# Tuning an antibody Fv against dodecin, mutation by mutation

The target is the flavin and coenzyme A sequestration protein dodecin: MSDNVYKSVELTGSSETSQEDAVRKAIREASKSIAHMRWFQVTGVRGHIEDNEVAHWQVTVKIGFTLDEK

The starting antibody Fv is: VH: QVQLPESGPRLVKPSETLSLTCSVSGESVTNSGFEWTWIRQHPGKGLEWIGNIWNPTVIEYSPSLKTRLTISIDTSKNQFYLRLNSATAADTAVYYCARWFLNKAKDELDDDDKDVWGQGTTVTVSS VL: DIVMTQSPLSLPVTPGEPASISCRSSQSLLNIFGHNLLDWYLQKPGQSPQLLIYLASNRDSGVPDRFSGSGSGTYFTLKISRVEAEDVGVYYCMQSVEEPYTFGQGTKVEIK

Predicted complex (target, then binder):
């Protein structure tokens, strides 16, 4: 159980409000298809600027999940 | 055993706010396995997704309604809400709340993984 | 927005006959994980919608095996092998690939 093999995917979440919200949105989309998500790693943060304001955050995450158990 | 009755005024005057409550029993609105969803159906027409809330902080709105729409949650009352400002006759519909299971790709769904809809409540926007 | 187009919109059937409903999407419903995020619902007269088929081809629990779903990408089909009186109502396809989630127009199935 503690010796797991992980598969991972990379998603970029986008949010008008925060980096945390961007991450949560990425996890939500992955949740539609992936069981057993265990960890995430932020691999990049960028933002879109309009009128000297942050218009939205773009946070790229790698999400790790275990393979299905038998 | 999970139930989602909708409640709120059946008649709303034009320009006023349409406000509905979904009271959840048999499950916590904080369960992040589900999207807590509002759907409506205009008279004689099909279904329209309005928006949802997930993991109490992620909210999505239909773009056509976004400027007038607020979806919110009260975890202490185990309820979630719909507010639609500046109502017009075009907002007349049956309104449903629902709990939609998020991960349908799970290999084996159990009884707790089911979608549940409320019974629907008719809201009329009229003078 | 992804446009969902159902055909036919009205489907009179004789009990015991097969029925087939198609749903076409303006964009692929296949996500990056290989799942078609396409569901089928039935709304019986006077009732809330109920899920029949999820991920294009999986029957929800308690749904009779006379219902089957197929298709991938942009074209999907719901089939009823032998229509029964209890199957009357309006059938909807829905996509959940991207917000706003969108439904087809509905197909009204009724006994002639």
């Amino acid at each position: 159980m503690s010796d797991n093999v992980y598969k991972s995917v990379e998603l970029t979440g986008s949010s008008e409000t925060s980096q945390e919200d961007a991450v949560r949105k990425a996890i939500r989309e992955a949740s539609k298809s992936i069981a057993h998500m265990r960890w995430f790693q932020v691999t990049g943060v960028r933002g879109h600027i309009e009128d000297n304001e942050v218009a939205h955050w773009q946070v790229t995450v790698k999400i790790g999940f275990t393979l299905d158990e038998k | 055993q999970v139930q989602l009755p909708e409640s709120g005024p059946r008649l709303v005057k034009p320009s006023e706010t349409l406000s509905l409550t979904c009271s959840v029993s048999g499950e916590s609105v904080t369960n992040s396995g589900f999207e807590w969803t509002w759907i409506r159906q205009h008279p004689g027409k099909g279904l329209e997704w309005i928006g949802n809330i997930w993991n109490p902080t992620v909210i999505e709105y239909s773009p056509s309604l976004k400027t007038r729409l607020t979806i919110s949650i009260d975890t202490s009352k185990n309820q979630f809400y719909l507010r639609l400002n500046s109502a017009t006759a075009a907002d007349t519909a049956v309104y449903y709340c629902a709990r939609w299971f998020l991960n349908k790709a799970k290999d084996e769904l159990d009884d707790d993984d089911k979608d549940v809809w409320g019974q629907g409540t008719t809201v009329t926007v009229s003078s | 927005d992804i446009v969902m187009t159902q055909s036919p919109l009205s489907l009179p059937v004789t009990p015991g006959e097969p029925a087939s409903i198609s749903c076409r999407s303006s964009q692929s419903l296949l996500n990056i994980f290989g799942h078609n995020l396409l569901d089928w619902y039935l709304q019986k007269p006077g009732q809330s919608p109920q899920l029949l088929i999820y991920l294009a081809s999986n029957r929800d629990s308690g749904v009779p095996d006379r219902f089957s779903g197929s298709g991938s990408g942009t074209y999907f089909t719901l089939k009823i092998s032998r229509v029964e009186a209890e199957d009357v109502g309006v059938y909807y396809c829905m996509q959940s690939v991207e917000e706003p989630y969108t439904f087809g127009q509905g197909t009204k199935v009724e006994i002639k």

Antibody residues carry H: (heavy) or L: (light), while target residues have no prefix. Numbering is sequential along each chain. All structures and binding outcomes here come from computation, not experiment.

The site centers on a helix bearing the basic residues R24, K25, R28 and K32. Initially, H:E35 and L:E99 form salt bridges with R28, and H:E60 with K25. H:W54 and H:V58 pack against the helix, while L:Y101 hydrogen-bonds to R28 and K32. CDR-H3 and CDR-L1 surround the helix's end, around S31, S33 and I34.

## Step 1: H:E60→G + H:L102→V + H:A105→W

In the computational screen, this combination is predicted to weaken binding. Glycine cannot keep the CDR-H2 salt bridge to K25. In CDR-H3, valine shortens a side chain lying against R28, S31 and K32, and tryptophan adds bulk beside S33. No reliable complex emerges, so the cause stays open.

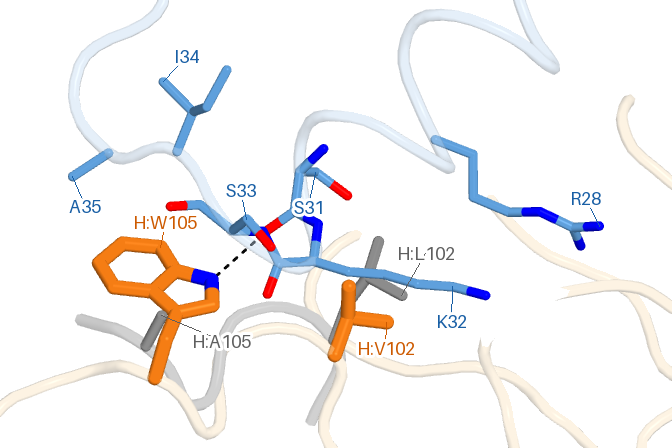
H:A105→W and H:L102→V near R28 and S31 to A35, with old side chains gray, new ones orange and target residues blue. Only one of the repeated predictions is pictured each time, with dashes for its possible hydrogen bonds; the text follows the consensus of the predictions, so the two can differ.

## Step 2: H:W54→D + H:N55→W + H:T57→Y

Judged against the starting design, this variant's modelled hold is looser. These CDR-H2 mutations remove the ring covering R24 and R28 and enlarge two residues that only graze the helix. Aspartate might complement the arginines but offers little packing surface. The binding geometry is too uncertain to test that explanation.

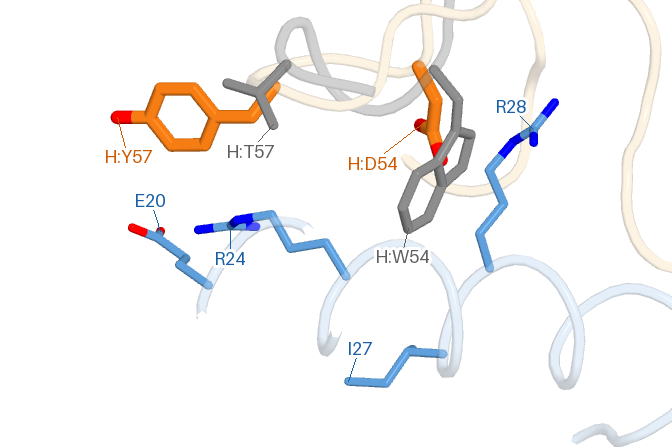
H:W54→D and H:T57→Y with E20, R24, I27 and R28.

## Step 3: L:H35→Y

With L:H35→Y in place, predicted binding is about the same. The CDR-L1 histidine both packs on S33 and hydrogen-bonds to it. Tyrosine keeps only the packing, and L:F33 loses contact with A30. That hydrogen bond therefore seems dispensable. The starting design remains the current lead.

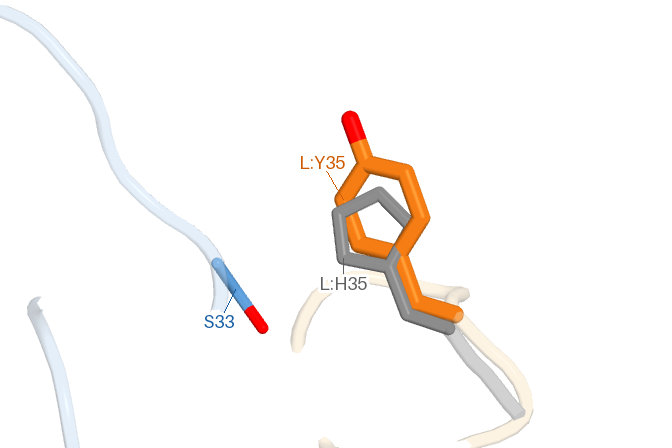
L:H35→Y beside S33.

## Step 4: H:D107→K + L:L37→F + L:E99→D

This trio is predicted to strengthen binding and becomes the current lead. H:D107 in CDR-H3 sits near the similarly charged D68; lysine removes that likely repulsion, though it only brushes E69 and K70. In CDR-L1, phenylalanine packs on K32, which leucine scarcely reaches. The shorter L:D99 in CDR-L3 retains the R28 salt bridge.

Nearby, H:W54 gains I27, H:N103 exchanges its S31 contacts for packing on K32 and S33, and H:A105 eases away from S33. Charge relief and added packing are both plausible contributors.

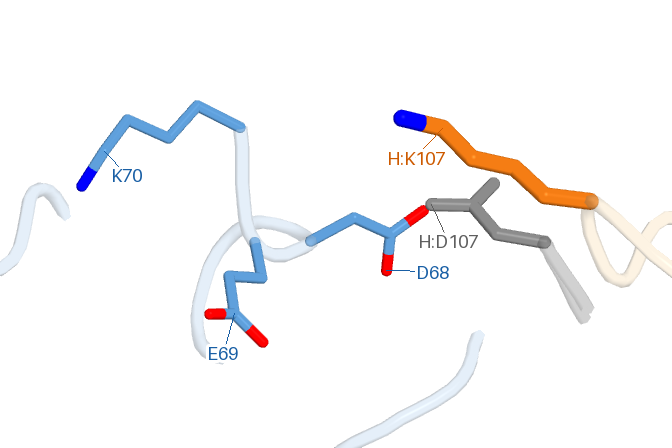
H:D107→K near D68, E69 and K70.

## Step 5: H:A105→L + L:F37→L + L:Y101→W

Against the current lead, the computed hold is far looser. Leucine adds bulk at H:A105, near K32 and S33, while L:F37→L removes the ring against K32. In CDR-L3, tryptophan lacks the hydroxyl of L:Y101, a hydrogen-bond partner for R28 and K32. Disturbing K32's surroundings may be costly, but no dependable structure shows how.

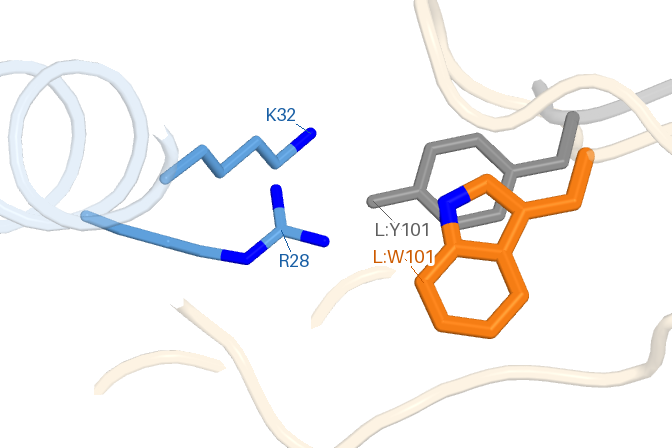
L:Y101→W with R28 and K32.

## Step 6: H:E60→K + L:F33→L + L:F37→I

With these mutations, predicted binding is much weaker. H:E60 pairs with both K25 and R28 in the current lead, so lysine would bring like charges together. CDR-L1 also loses two rings, one against V9, S33 and I34, the other against K32. The model cannot place this variant confidently, leaving repulsion and lost packing as suspects.

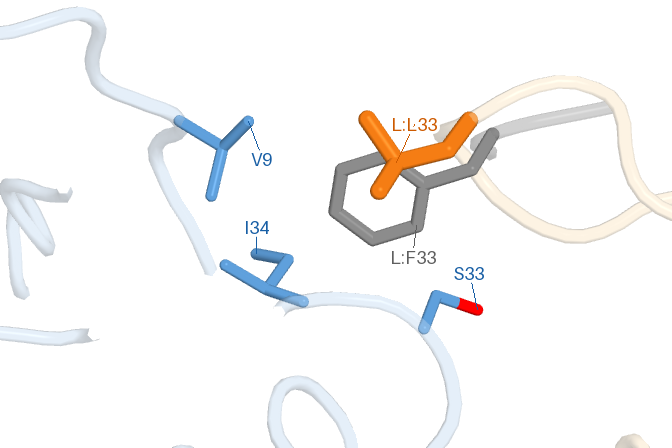
L:F33→L with V9, S33 and I34.

## Step 7: H:N103→T + H:K107→R + L:F37→P

The screen predicts weaker binding for this set. In CDR-H3, threonine swaps packing on K32 and S33 for S31 and A35, and hydrogen-bonds to the S31 backbone. Neither the arginine nor the proline keeps a steady target contact. Lost packing around K32 may outweigh the new bond.

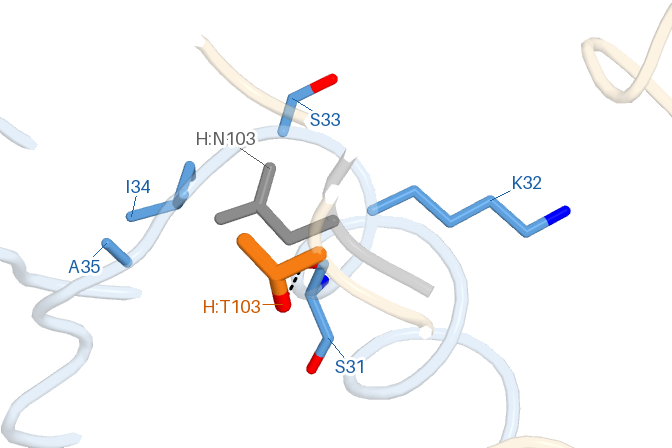
H:N103→T along S31 to A35.

## Step 8: H:E35→D + L:D99→A + L:Y101→D

This variant's modelled grip is looser than the current lead's. H:D35 in CDR-H1 still pairs with R28, but L:A99 gives up its salt bridge and L:D101 loses the hydrogen bonds to R28 and K32. The H:E60 bridge to K25 also disappears. An acid evidently does not replace tyrosine's contacts here, probably because it lacks the reach.

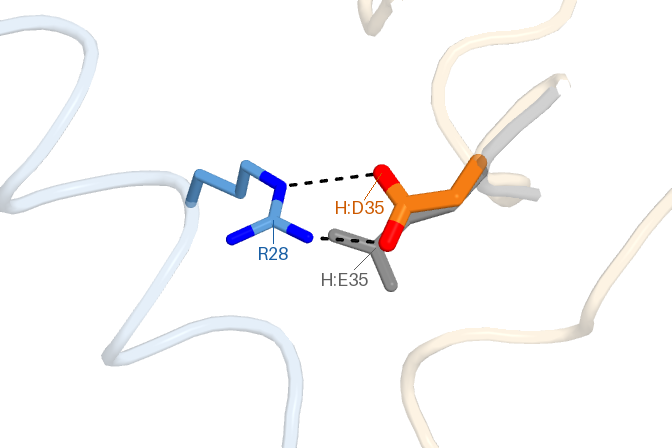
H:E35→D beside R28.

## Step 9: H:A105→Q + L:S96→N + L:D99→Q

With this trio in place, computed binding is far weaker. Glutamine removes the charge that L:D99 offers R28. The other mutations enlarge small residues near K32, including L:S96 in CDR-L3, whose backbone hydrogen-bonds to that lysine. Crowding and a lost salt bridge are possible causes, though no trustworthy arrangement is found.

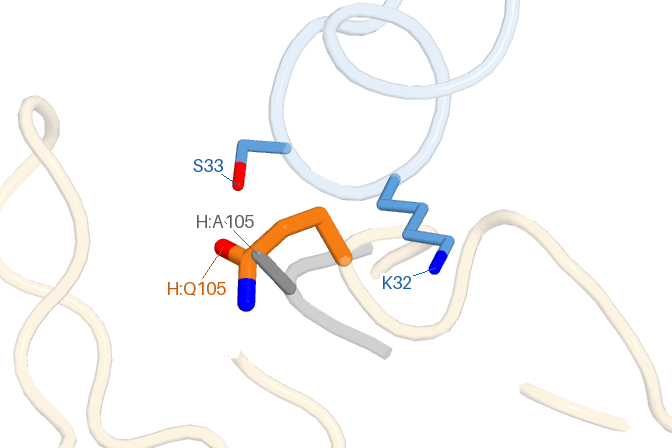
H:A105→Q near K32 and S33.

## Step 10: H:N103→W

This single mutation is predicted to weaken binding sharply. Asparagine lies against K32 and S33, whereas tryptophan packs on S31 and hydrogen-bonds to it. H:A105 regains S33 packing. The contacts alone do not explain so large a drop; the ring may fit poorly at the helix's end.

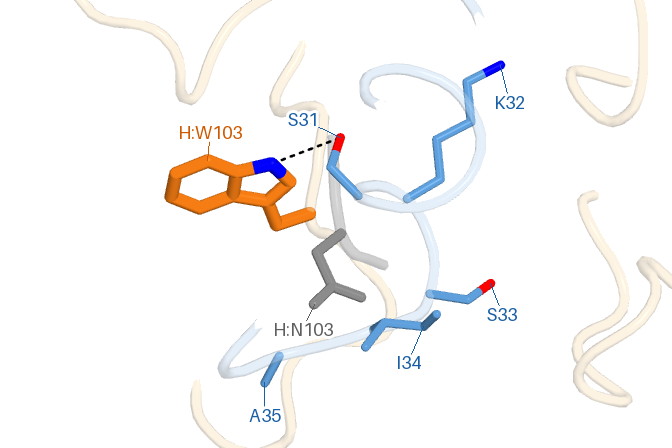
H:N103→W along S31 to A35.

## Step 11: H:E60→Q + H:W100→M + L:H35→Y

Compared with the current lead, the predicted hold is firmer, and all three mutations are carried forward. Glutamine gives up the K25 and R28 salt bridges and packs on R28. Tyrosine replaces a hydrogen bond to S33 with packing. Neither residue at H:100, in CDR-H3, contacts the target steadily.

L:H35→Y made little difference alone, which hints at the heavy-chain mutations without isolating either. The H:E60 salt bridges appear unnecessary in this combination.

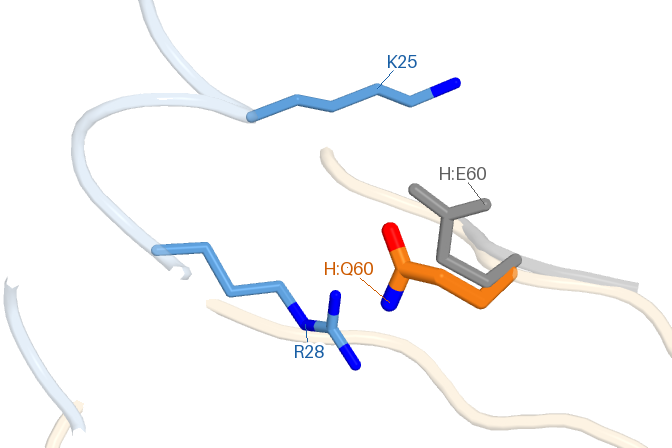
H:E60→Q with K25 and R28.

## Step 12: H:N52→P

With proline at this CDR-H2 position, modelled binding is weaker. Both residues merely graze R28, but their neighbors change. H:W54 trades I27 for packing and a backbone hydrogen bond with R24, H:E35 adds packing on R28, and H:V58 loses R24 and K25. Proline's constrained backbone may reshape the loop unfavorably.

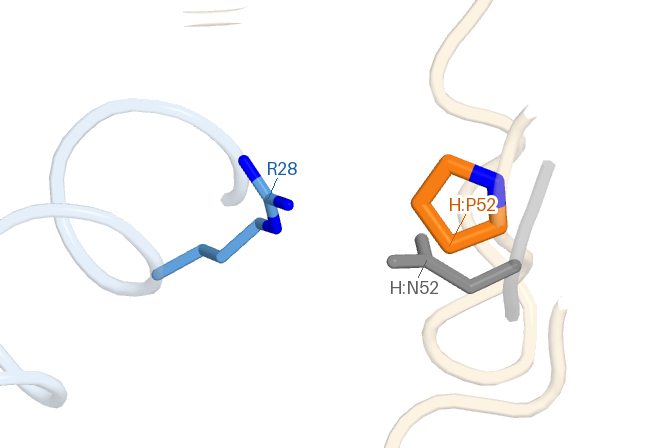
H:N52→P near R28.

## Step 13: H:N103→K

The screen predicts that H:N103→K weakens binding. In the current lead, asparagine packs on S31, K32 and S33 and hydrogen-bonds to the I34 backbone. Lysine makes only glancing contact with S31 and K32. Together with step 10, this suggests that a compact amide suits the helix's end better than a larger side chain.

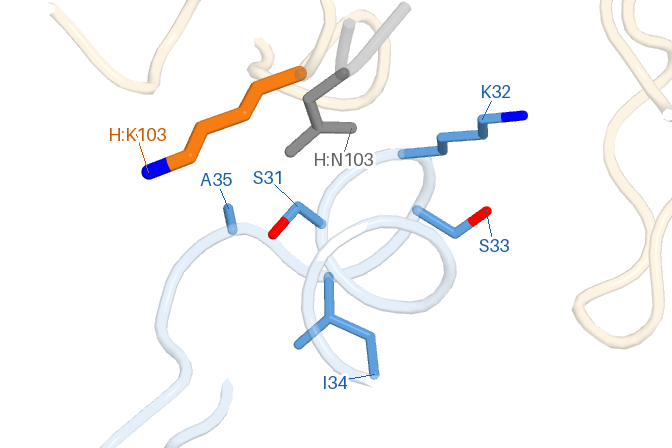
H:N103→K along S31 to A35.

## Step 14: H:N52→L + H:L102→V + H:A105→R

Relative to the current lead, the computed hold is looser. Leucine packs on R28, and valine preserves contact with S31 and K32. Arginine keeps the S33 packing, adding a hydrogen bond to its backbone and a salt bridge to D68. However, H:Q60 loses R28 and H:N103 loses K32 and S33, so the new contacts may displace more useful ones.

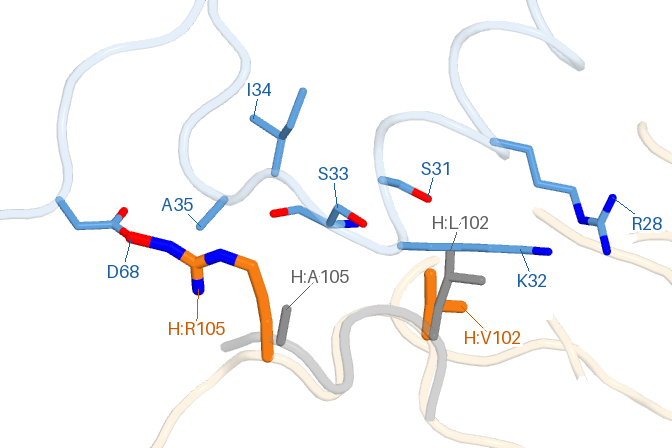
H:L102→V and H:A105→R with R28, S31 to A35 and D68.

## Step 15: H:N52→D + L:F37→L + L:V97→I

With these three in place, predicted binding is weaker. Aspartate adds a salt bridge to R28, but leucine lets go of most of the K32 contact. In CDR-L3, isoleucine only skims E29 and K32, as valine does. Another acid may add little at an arginine already paired with acids, while losing the ring may matter more.

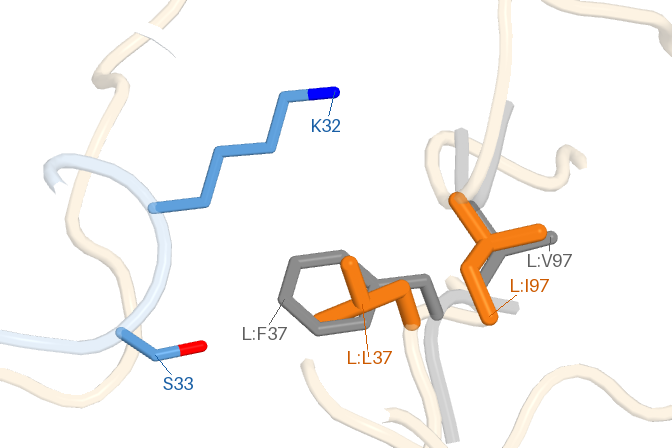
L:F37→L and L:V97→I near K32 and S33.

## Step 16: H:P56→T

H:P56→T is predicted to strengthen binding and is kept. Neither residue at this CDR-H2 position touches the target steadily, yet H:N103 recovers its hydrogen bond to the S31 backbone. The effect seems indirect: removing proline may let the loops settle differently.

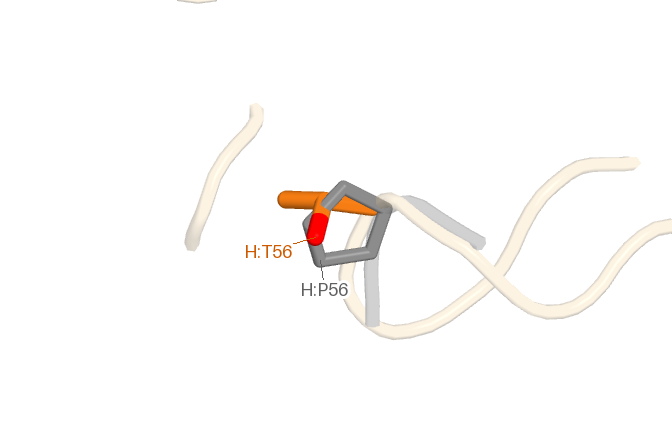
H:P56→T, with no target residue close enough to draw.

## The resulting design

The best design overall combines the mutations of steps 4, 11 and 16: VH: QVQLPESGPRLVKPSETLSLTCSVSGESVTNSGFEWTWIRQHPGKGLEWIGNIWNTTVIQYSPSLKTRLTISIDTSKNQFYLRLNSATAADTAVYYCARMFLNKAKKELDDDDKDVWGQGTTVTVSS VL: DIVMTQSPLSLPVTPGEPASISCRSSQSLLNIFGYNFLDWYLQKPGQSPQLLIYLASNRDSGVPDRFSGSGSGTYFTLKISRVEAEDVGVYYCMQSVEDPYTFGQGTKVEIK

Its predicted binding is far stronger than the starting design's, and its interface is modelled with confidence. At the edges, H:K106 pairs with D68, the framework residue H:K66 pairs with E16, and the H:I59 backbone hydrogen-bonds to K25.

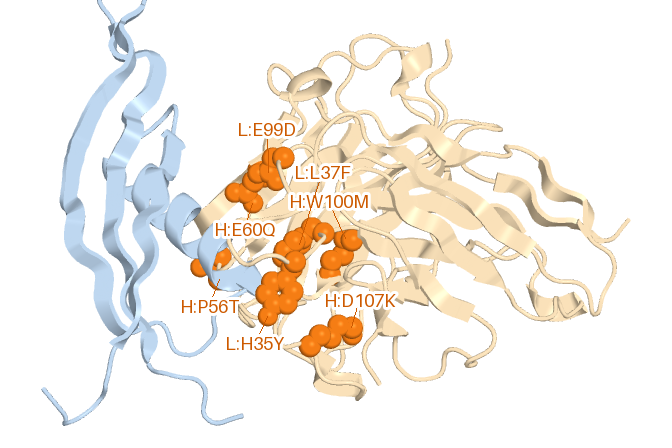
The final complex, with the target pale blue, the antibody pale orange and mutated side chains as orange spheres.

## What this target wants from a binder

The predictions favor surrounding R28 and K32 with both polar partners and packing. R28 takes acids at H:35 and L:99, with H:W54 and neutral H:Q60 alongside. L:Y101 hydrogen-bonds to both basic residues, while K32 meets H:L102, the L:S96 backbone and an aromatic ring at L:37. Every variant lacking that ring after its introduction is predicted to bind less well, although each has other mutations too.

At the helix's end, the clearest preference is asparagine at H:103, whose amide can bond to the target backbone. L:N31 hydrogen-bonds to S33, L:F33 covers V9 and I34, and L:35 accepts histidine or tyrosine. In CDR-H2, H:V58 packs on R24 and K25, and threonine is preferred to proline at H:56.

The models argue against large side chains at H:103 and proline at H:52. More tentatively, since the evidence comes from combined mutations, they discourage enlarging H:A105, placing an acid near D68, putting lysine at H:60, or removing L:Y101 or the charge at L:99. An added salt bridge alone is no assurance of better predicted binding.